# Nanobody changes against a Rieske (2Fe-2S) protein

The target is a Rieske (2Fe-2S) protein from Actinomycetes.

Target sequence: MTVGAARLVQVAALADVPLGWVLKVRVGSRELAVAHNEDGIYVMDNSCTHAGGPVGDTRLKEGCFVECPWHNSVFDVRTGAVVRGPARKELKAYDVTVQDGKIFVSLPD

Starting nanobody, numbered sequentially like the target: EVQLVESGGGLVQPGGSLRLSCVGSGRNLIDYAMGWYRQAPGQEPEFLARIYGEGYPRYADSVKGRFTISRDLAKSTVYLQMDYLKPEDTAVYYCNAREYNSKAEAWGQGTQVTVSS

Here is the predicted structure of the unmutated complex.
């Protein structure tokens, strides 16, 4: 039986992530980026896959893109996919639940 | 399963103001992007405004500067303040609740606004 294979971990309050913003948060040893666009809430790793630059604490571009400030790699926040290099590897994206004004991600145990 | 009930519609003269209310029940409204639409007879529904989170609004260009969306989470209520009303604002106004990250939506039954001398 696979019960308890994943758990919900609160990563932010909805109130802390303005529409059109990407908030950097720390959850344990992880640094995550929380994006709020008109389609929903998306969470991914905060560290750009090119050189580790922080994608959080930035504004969304065109409603769905986050740009690393170091070398201007661009990622789609909905999937973590690379839109423009120099990064070549996607950001890890997490499964998100929004409940009672809180943002949770599903993490493996 | 959120239920929405609009109120506050009525007859108002051009240049006047009106405030619509939308009361939600069944779920906490903080978990929804709350919106207002309107529809005049023979027309497609028109998006007017939406409020995200605790207070991040978006407006259609046609009403920006005249309409203000707001919310009172303690009263489970969303408001649409309409100022400088014109005859072309005459329509049935609908409240909408949209869940984050899903396509689930709830709609109220509407409230009539008539702007006429």
């Amino acid at each position: 039986m696979t019960v308890g294979a994943a758990r919900l971990v609160q990563v932010a309050a909805l109130a802390d992530v303005p529409l059109g913003w990407v908030l950097k948060v720390r959850v344990g040893s992880r640094e995550l980026a929380v994006a709020h666009n008109e389609d929903g809430i998306y969470v991914m790793d905060n560290s750009c896959t090119h050189a580790g630059g922080p994608v959080g604490d930035t504004r969304l571009k065109e409603g769905c893109f986050v740009e690393c400030p170091w070398h201007n790699s661009v990622f789609d926040v909905r999937t973590g996919a690379v839109v423009r290099g120099p990064a070549r590897k996607e950001l890890k994206a997490y499964d998100v639940t929004v409940q009672d004004g809180k943002i949770f991600v599903s993490l493996p145990d | 399963e959120v239920q929405l009930v609009e109120s506050g519609g009525g007859l108002v003269q051009p240049g006047g103001s009106l405030r619509l209310s939308c009361v939600g029940s069944g779920r906490n409204l903080i978990d929804y992007a709350m919106g207002w639409y309107r529809q005049a007879p023979g027309q497609e529904p028109e998006f007017l405004a939406r409020i995200y989170g605790e207070g991040y609004p978006r407006y259609a260009d046609s009403v920006k500067g005249r309409f203000t969306i707001s919310r009172d989470l303690a009263k489970s209520t969303v408001y649409l303040q309409m100022d400088y009303l014109k005859p072309e604002d005459t329509a049935v106004y609908y409240c909408n609740a949209r869940e984050y990250n899903s396509k689930a939506e709830a709609w109220g039954q509407g409230t009539q606004v008539t702007v006429s001398s």

All structures and binding effects here are computed, and however reasonable they look, none has been measured.

## Glu54→Asn

Predicted affinity falls with Glu54→Asn, in the binder's CDR2. The glutamate rests against target Ala15, whereas the mutant cannot be placed reliably on the target. Removing the charge is evidently not enough, perhaps because a polar amide offers little to an alanine methyl group.

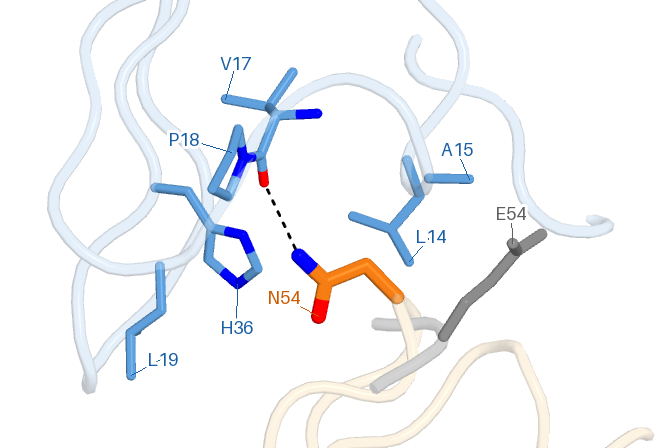
Glu54→Asn near target Ala15, with the old side chain gray, the new one orange and target residues blue. The close-ups each come from a single predicted structure, whose polar contacts are dashed; only those that persist from model to model count as bonds in the text.

## Tyr100→Asn

Tyr100→Asn, in CDR3, gives a predicted loss. The tyrosine lies against target Leu14, His36 and Val98, and with asparagine the binding mode becomes uncertain. A small amide probably cannot cover this largely nonpolar patch.

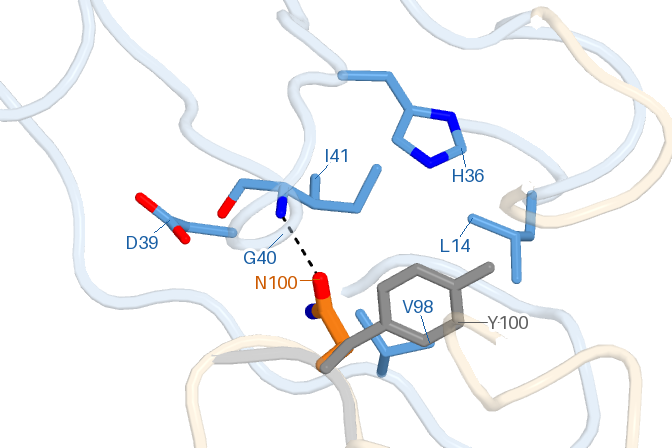
Tyr100→Asn among target Leu14, His36 and Val98.

## Tyr56→Trp

Predicted binding is stronger with Tyr56→Trp, and this mutant becomes the running best. In CDR2, the tyrosine touches target Pro18 and Leu19 and hydrogen-bonds to the Ala15 backbone. Tryptophan gives up that bond but spreads across Ala15, Val17, Pro18, Leu19 and His36, so broader coverage seems worth more. Binder Lys103 also gains a hydrogen bond to the target's Asp39 backbone.

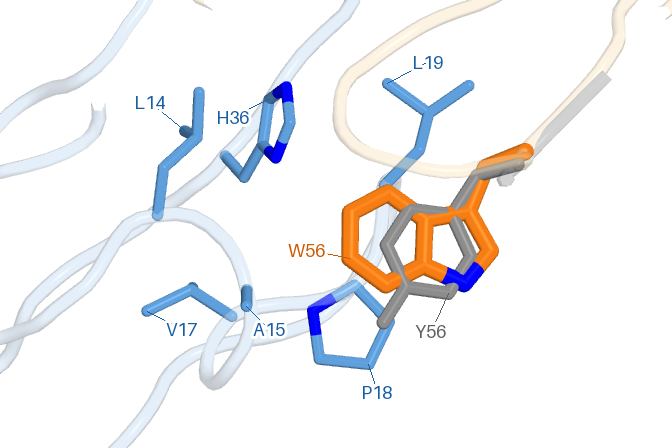
Tyr56→Trp beside target Ala15, Val17, Pro18, Leu19 and His36.

## Arg98→Ser

Arg98→Ser brings a large predicted loss. This CDR3 arginine hydrogen-bonds to the backbone of target Glu38, and the mutant finds no dependable orientation. Serine is presumably too short to make that bond, and it removes a positive charge near an acidic loop.

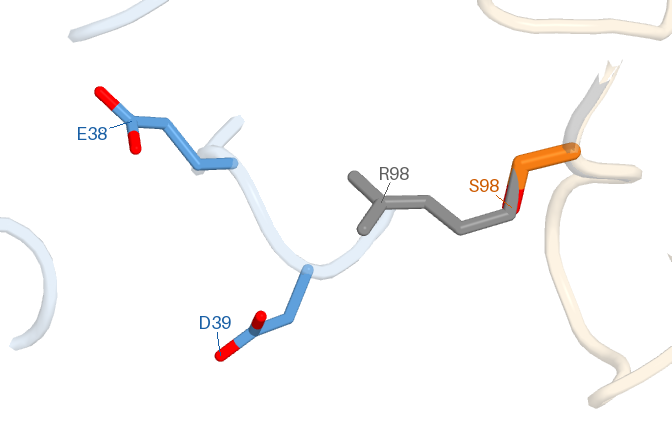
Arg98→Ser, overlaid on the earlier design's pose, near target Glu38 and Asp39.

## Trp56→Leu

With Trp56→Leu, predicted affinity falls sharply. The indole spans the target surface from Ala15 to Leu19, along with His36, while leucine yields no convincing complex. Hydrophobicity alone seems insufficient where a broad, flat ring fits.

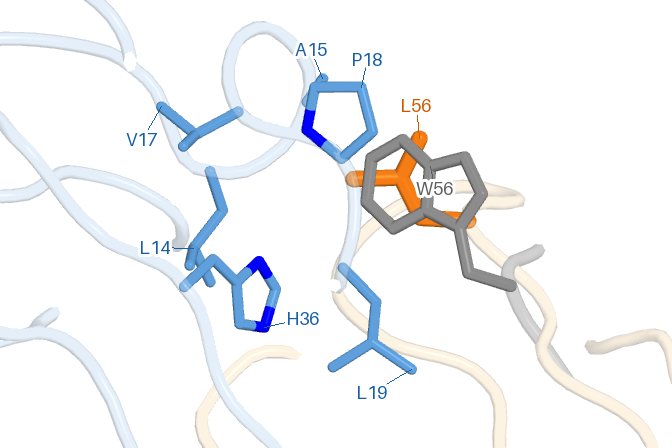
Trp56→Leu beside target Ala15, Val17, Pro18, Leu19 and His36.

## Tyr100→Trp

Tyr100→Trp is predicted to be severely damaging. In the running best, the tyrosine nestles among target Leu14, His36, Gly40, Ile41 and Val98 and hydrogen-bonds to His36. The mutant's placement is unreliable, possibly because the indole is too bulky here and lacks the tyrosine's hydroxyl.

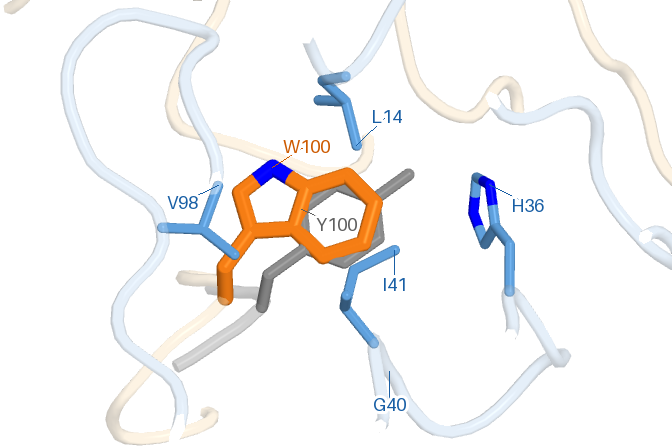
Tyr100→Trp among target Leu14, His36, Gly40, Ile41 and Val98.

## Gly53→His

Predicted binding is much weaker after Gly53→His. This CDR2 glycine only grazes target Leu14, and histidine leaves the docking unresolved. So slight a contact explains little, though a ring might crowd the interface or disturb a loop shape that needs glycine.

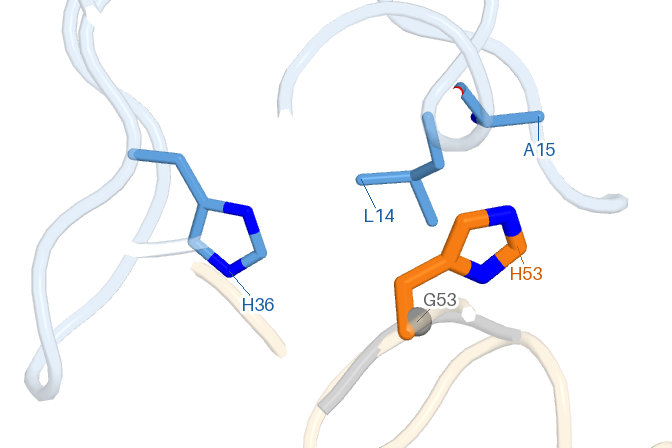
Gly53→His near target Leu14, Ala15 and His36.

## Tyr100→Ser

A large predicted loss follows Tyr100→Ser, and no clear binding mode remains. Serine keeps a hydroxyl, but probably cannot carry it as far as target His36 or fill the space between Leu14, Ile41 and Val98.

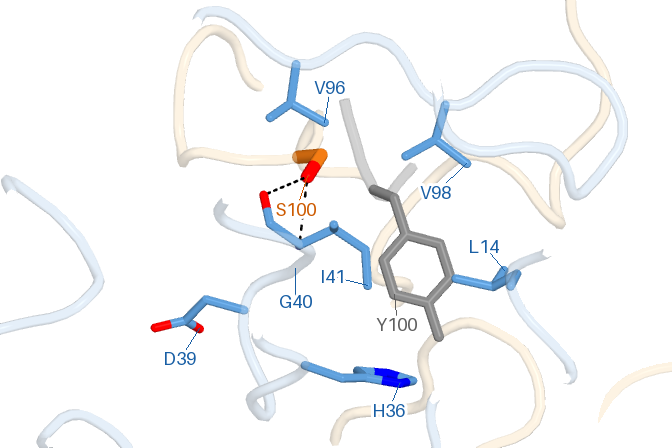
Tyr100→Ser among target Leu14, His36, Ile41 and Val98.

## Lys103→Arg

Lys103→Arg, in CDR3, is predicted to be tolerated, with no clear gain. Lysine touches target Asp39 and hydrogen-bonds to its backbone. Arginine trades that bond for a salt bridge with Asp39 and a hydrogen bond to Tyr42. The exchange appears even, and the running best keeps lysine.

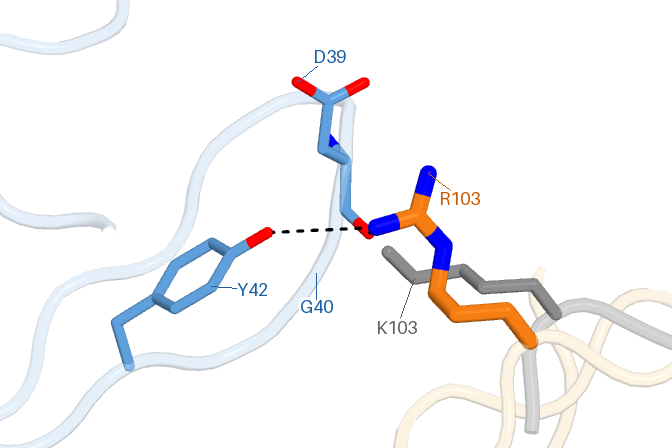
Lys103→Arg beside target Asp39 and Tyr42.

## Tyr52→Gly

Predicted affinity falls steeply with Tyr52→Gly. The CDR2 tyrosine leans on target Leu19 and Glu38 and hydrogen-bonds to the Glu38 backbone, whereas the mutant has no trustworthy position. Losing the whole side chain likely leaves a gap and may loosen the loop.

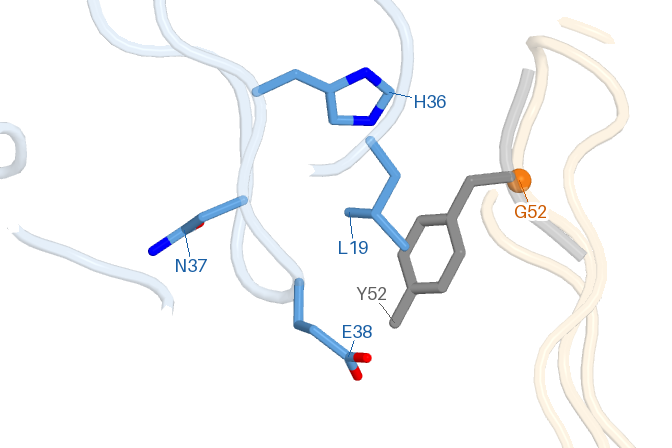
Tyr52→Gly near target Leu19 and Glu38.

## Trp56→Val

Trp56→Val makes predicted binding far weaker. The tryptophan's contacts around target Pro18 and Leu19 give way to an ill-defined complex. Like leucine, valine is probably too small, and the residues tried here suggest a preference for a large aromatic ring.

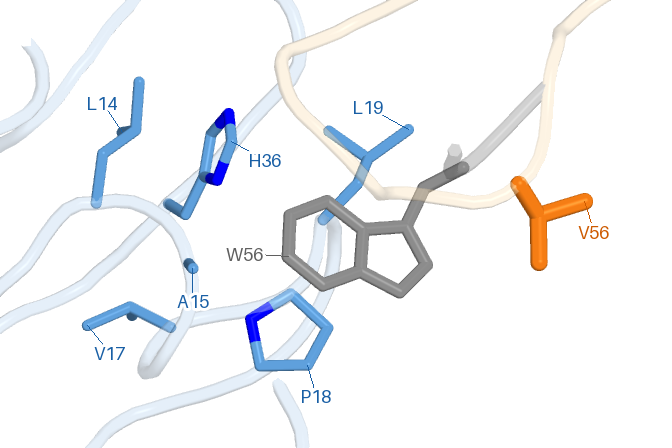
Trp56→Val beside target Ala15, Val17, Pro18, Leu19 and His36.

## Glu54→Val

Glu54→Val produces a large predicted gain and is carried into the running best. Valine touches target Ala15, just as glutamate does. Elsewhere, binder Ile30 reaches target Leu14, and binder Asn101 meets target Val98 and hydrogen-bonds to its backbone. Given the asparagine result, the benefit plausibly comes from setting a nonpolar group against Ala15, rather than simply removing a charge.

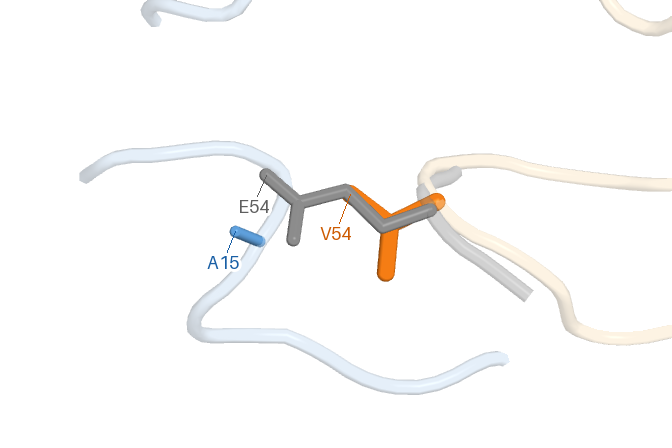
Glu54→Val beside target Ala15.

## Arg58→Lys

Predicted affinity is essentially unchanged by Arg58→Lys, so this CDR2 position stays arginine. Both residues touch target Glu38 and form a salt bridge with it, but lysine drops the contact with Leu19. The charge pair seems to be what counts.

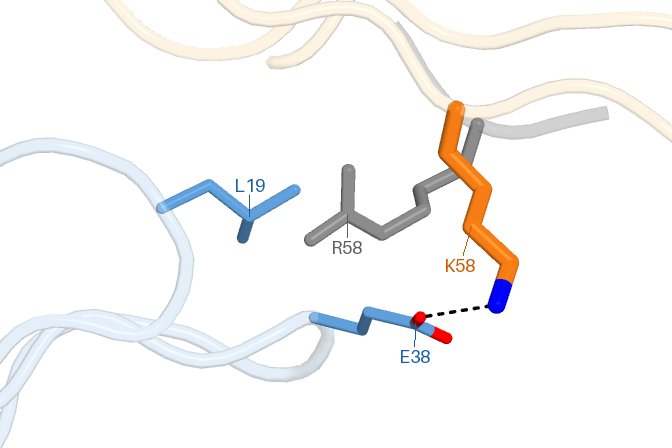
Arg58→Lys near target Leu19 and Glu38.

## Glu99→Leu

Glu99→Leu, in CDR3, is predicted to be advantageous and joins the running best. Neither side chain contacts the target consistently, so direct contacts do not explain the gain. Binder Asn101 does shift, leaving target Val98 to touch Ile41 and Val96 and hydrogen-bond to the Ile41 backbone. The change may reshape the loop or ease repulsion from the acidic target.

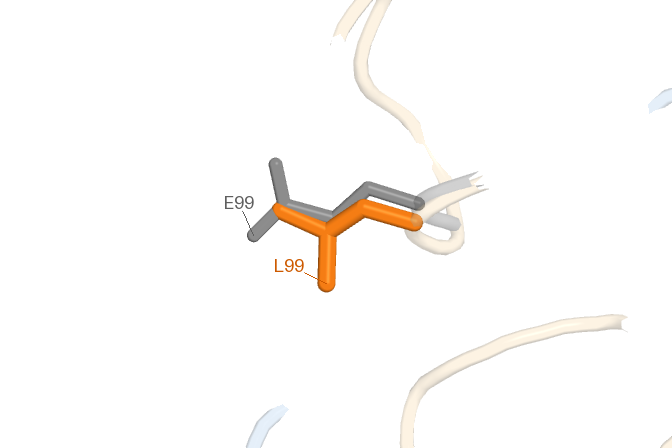
Glu99→Leu, with no target residue close enough to be drawn.

## Arg58→Lys with Leu99 in place

On this background, Arg58→Lys again leaves predicted binding about level. The salt bridge to target Glu38 survives, while the Leu19 contact goes, as does binder Asn101's contact with target Val96. Neither appears decisive, and arginine is retained.

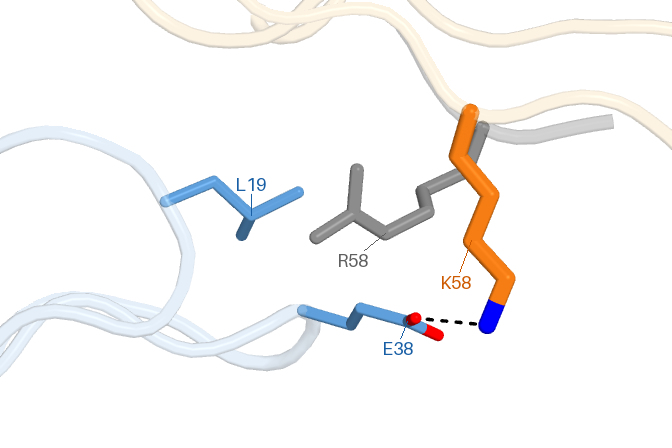
Arg58→Lys beside target Leu19 and Glu38.

## Ile30→Val

Ile30→Val, in CDR1, is predicted to be neutral and is not carried forward. Both side chains sit against target Asp100 and Gly101, and in the mutant binder Asp31 also touches target Val98. Isoleucine's extra carbon apparently adds little.

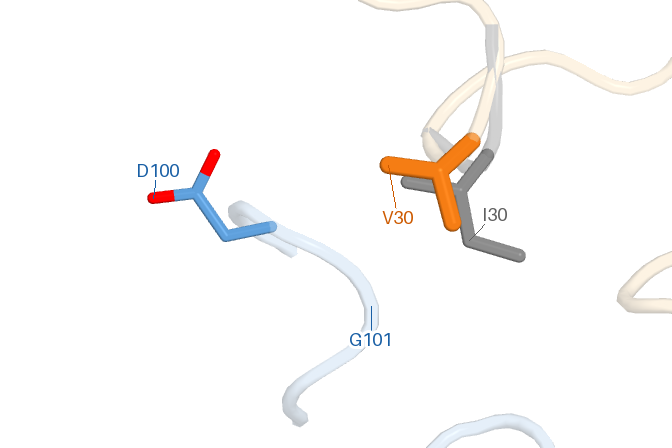
Ile30→Val beside target Asp100 and Gly101.

## Asp31→His

Asp31→His causes a large predicted loss. The CDR1 aspartate touches target Gln99 and hydrogen-bonds to the backbone of Asp100 and Gly101, despite lying near Asp100's negative charge. Histidine still contacts Gln99 and now touches Asp100, but loses the backbone bonds. Those bonds seem to outweigh any relief from charge repulsion.

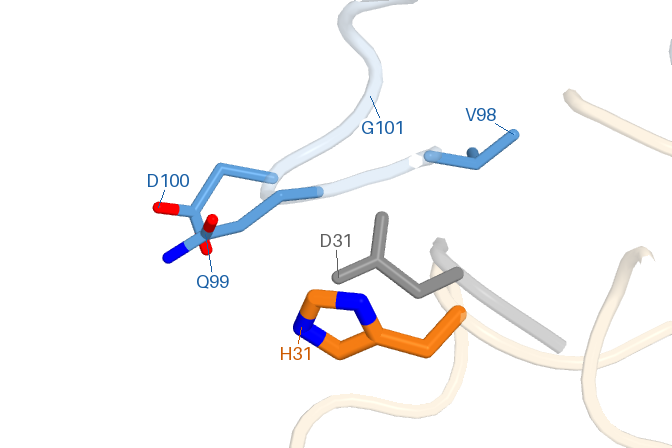
Asp31→His near target Gln99, Asp100 and Gly101.

## Tyr100→Ser with Val54 and Leu99 in place

Predicted affinity again falls sharply with Tyr100→Ser. The tyrosine still sits among target Leu14, Ile41 and Val98, bonded to His36, and the serine mutant has no well-defined placement. The gains elsewhere apparently cannot make up for this ring.

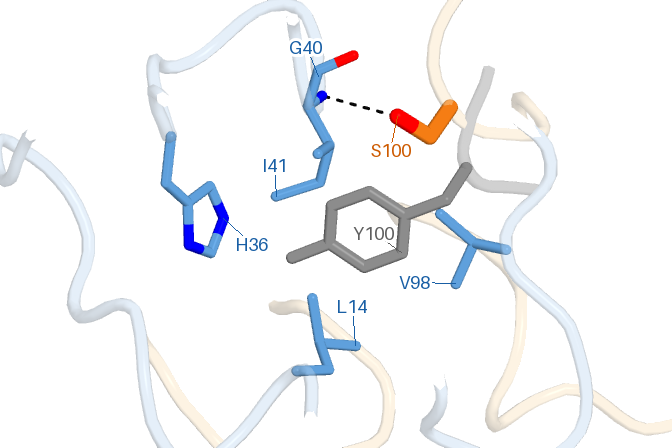
Tyr100→Ser among target Leu14, His36, Gly40, Ile41 and Val98.

## The final design

The best design overall carries Glu54→Val + Tyr56→Trp + Glu99→Leu. Its predicted binding is much stronger than the starting nanobody's, though the modelled interface is only moderately certain.

Final sequence: EVQLVESGGGLVQPGGSLRLSCVGSGRNLIDYAMGWYRQAPGQEPEFLARIYGVGWPRYADSVKGRFTISRDLAKSTVYLQMDYLKPEDTAVYYCNARLYNSKAEAWGQGTQVTVSS

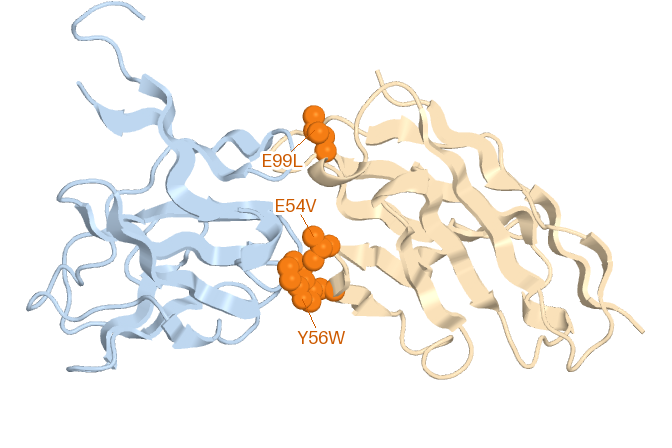
The final complex, with the target pale blue, the binder pale orange and side chains that differ from the start as orange spheres.

## What this target wants from a binder

The predictions favor aromatic rings matched to each site. Binder position 56 does best with tryptophan, covering the target's Ala15 to Leu19 stretch and His36. Position 100 prefers tyrosine, between target Leu14, His36, Ile41 and Val98, and Tyr52 is worth keeping against target Leu19 and Glu38. Nonpolar residues are favored at 54, where valine meets target Ala15, and at 99, where leucine seems to act indirectly.

Among the polar contacts, the predictions favor binder Arg98 for the target's Glu38 backbone and binder Asp31 for the backbone of Asp100 and Gly101. Either arginine or lysine serves at 58 and 103, facing target Glu38 and Asp39 respectively, and either isoleucine or valine at 30. Binder Asn101 bonds to the target's Ile41 backbone, but its importance is untested.

The changes to avoid, on these predictions, are those that strip the rings from 52, 56 or 100, enlarge 100 to tryptophan, put histidine at 31 or 53, place asparagine at 54, or shorten 98 to serine.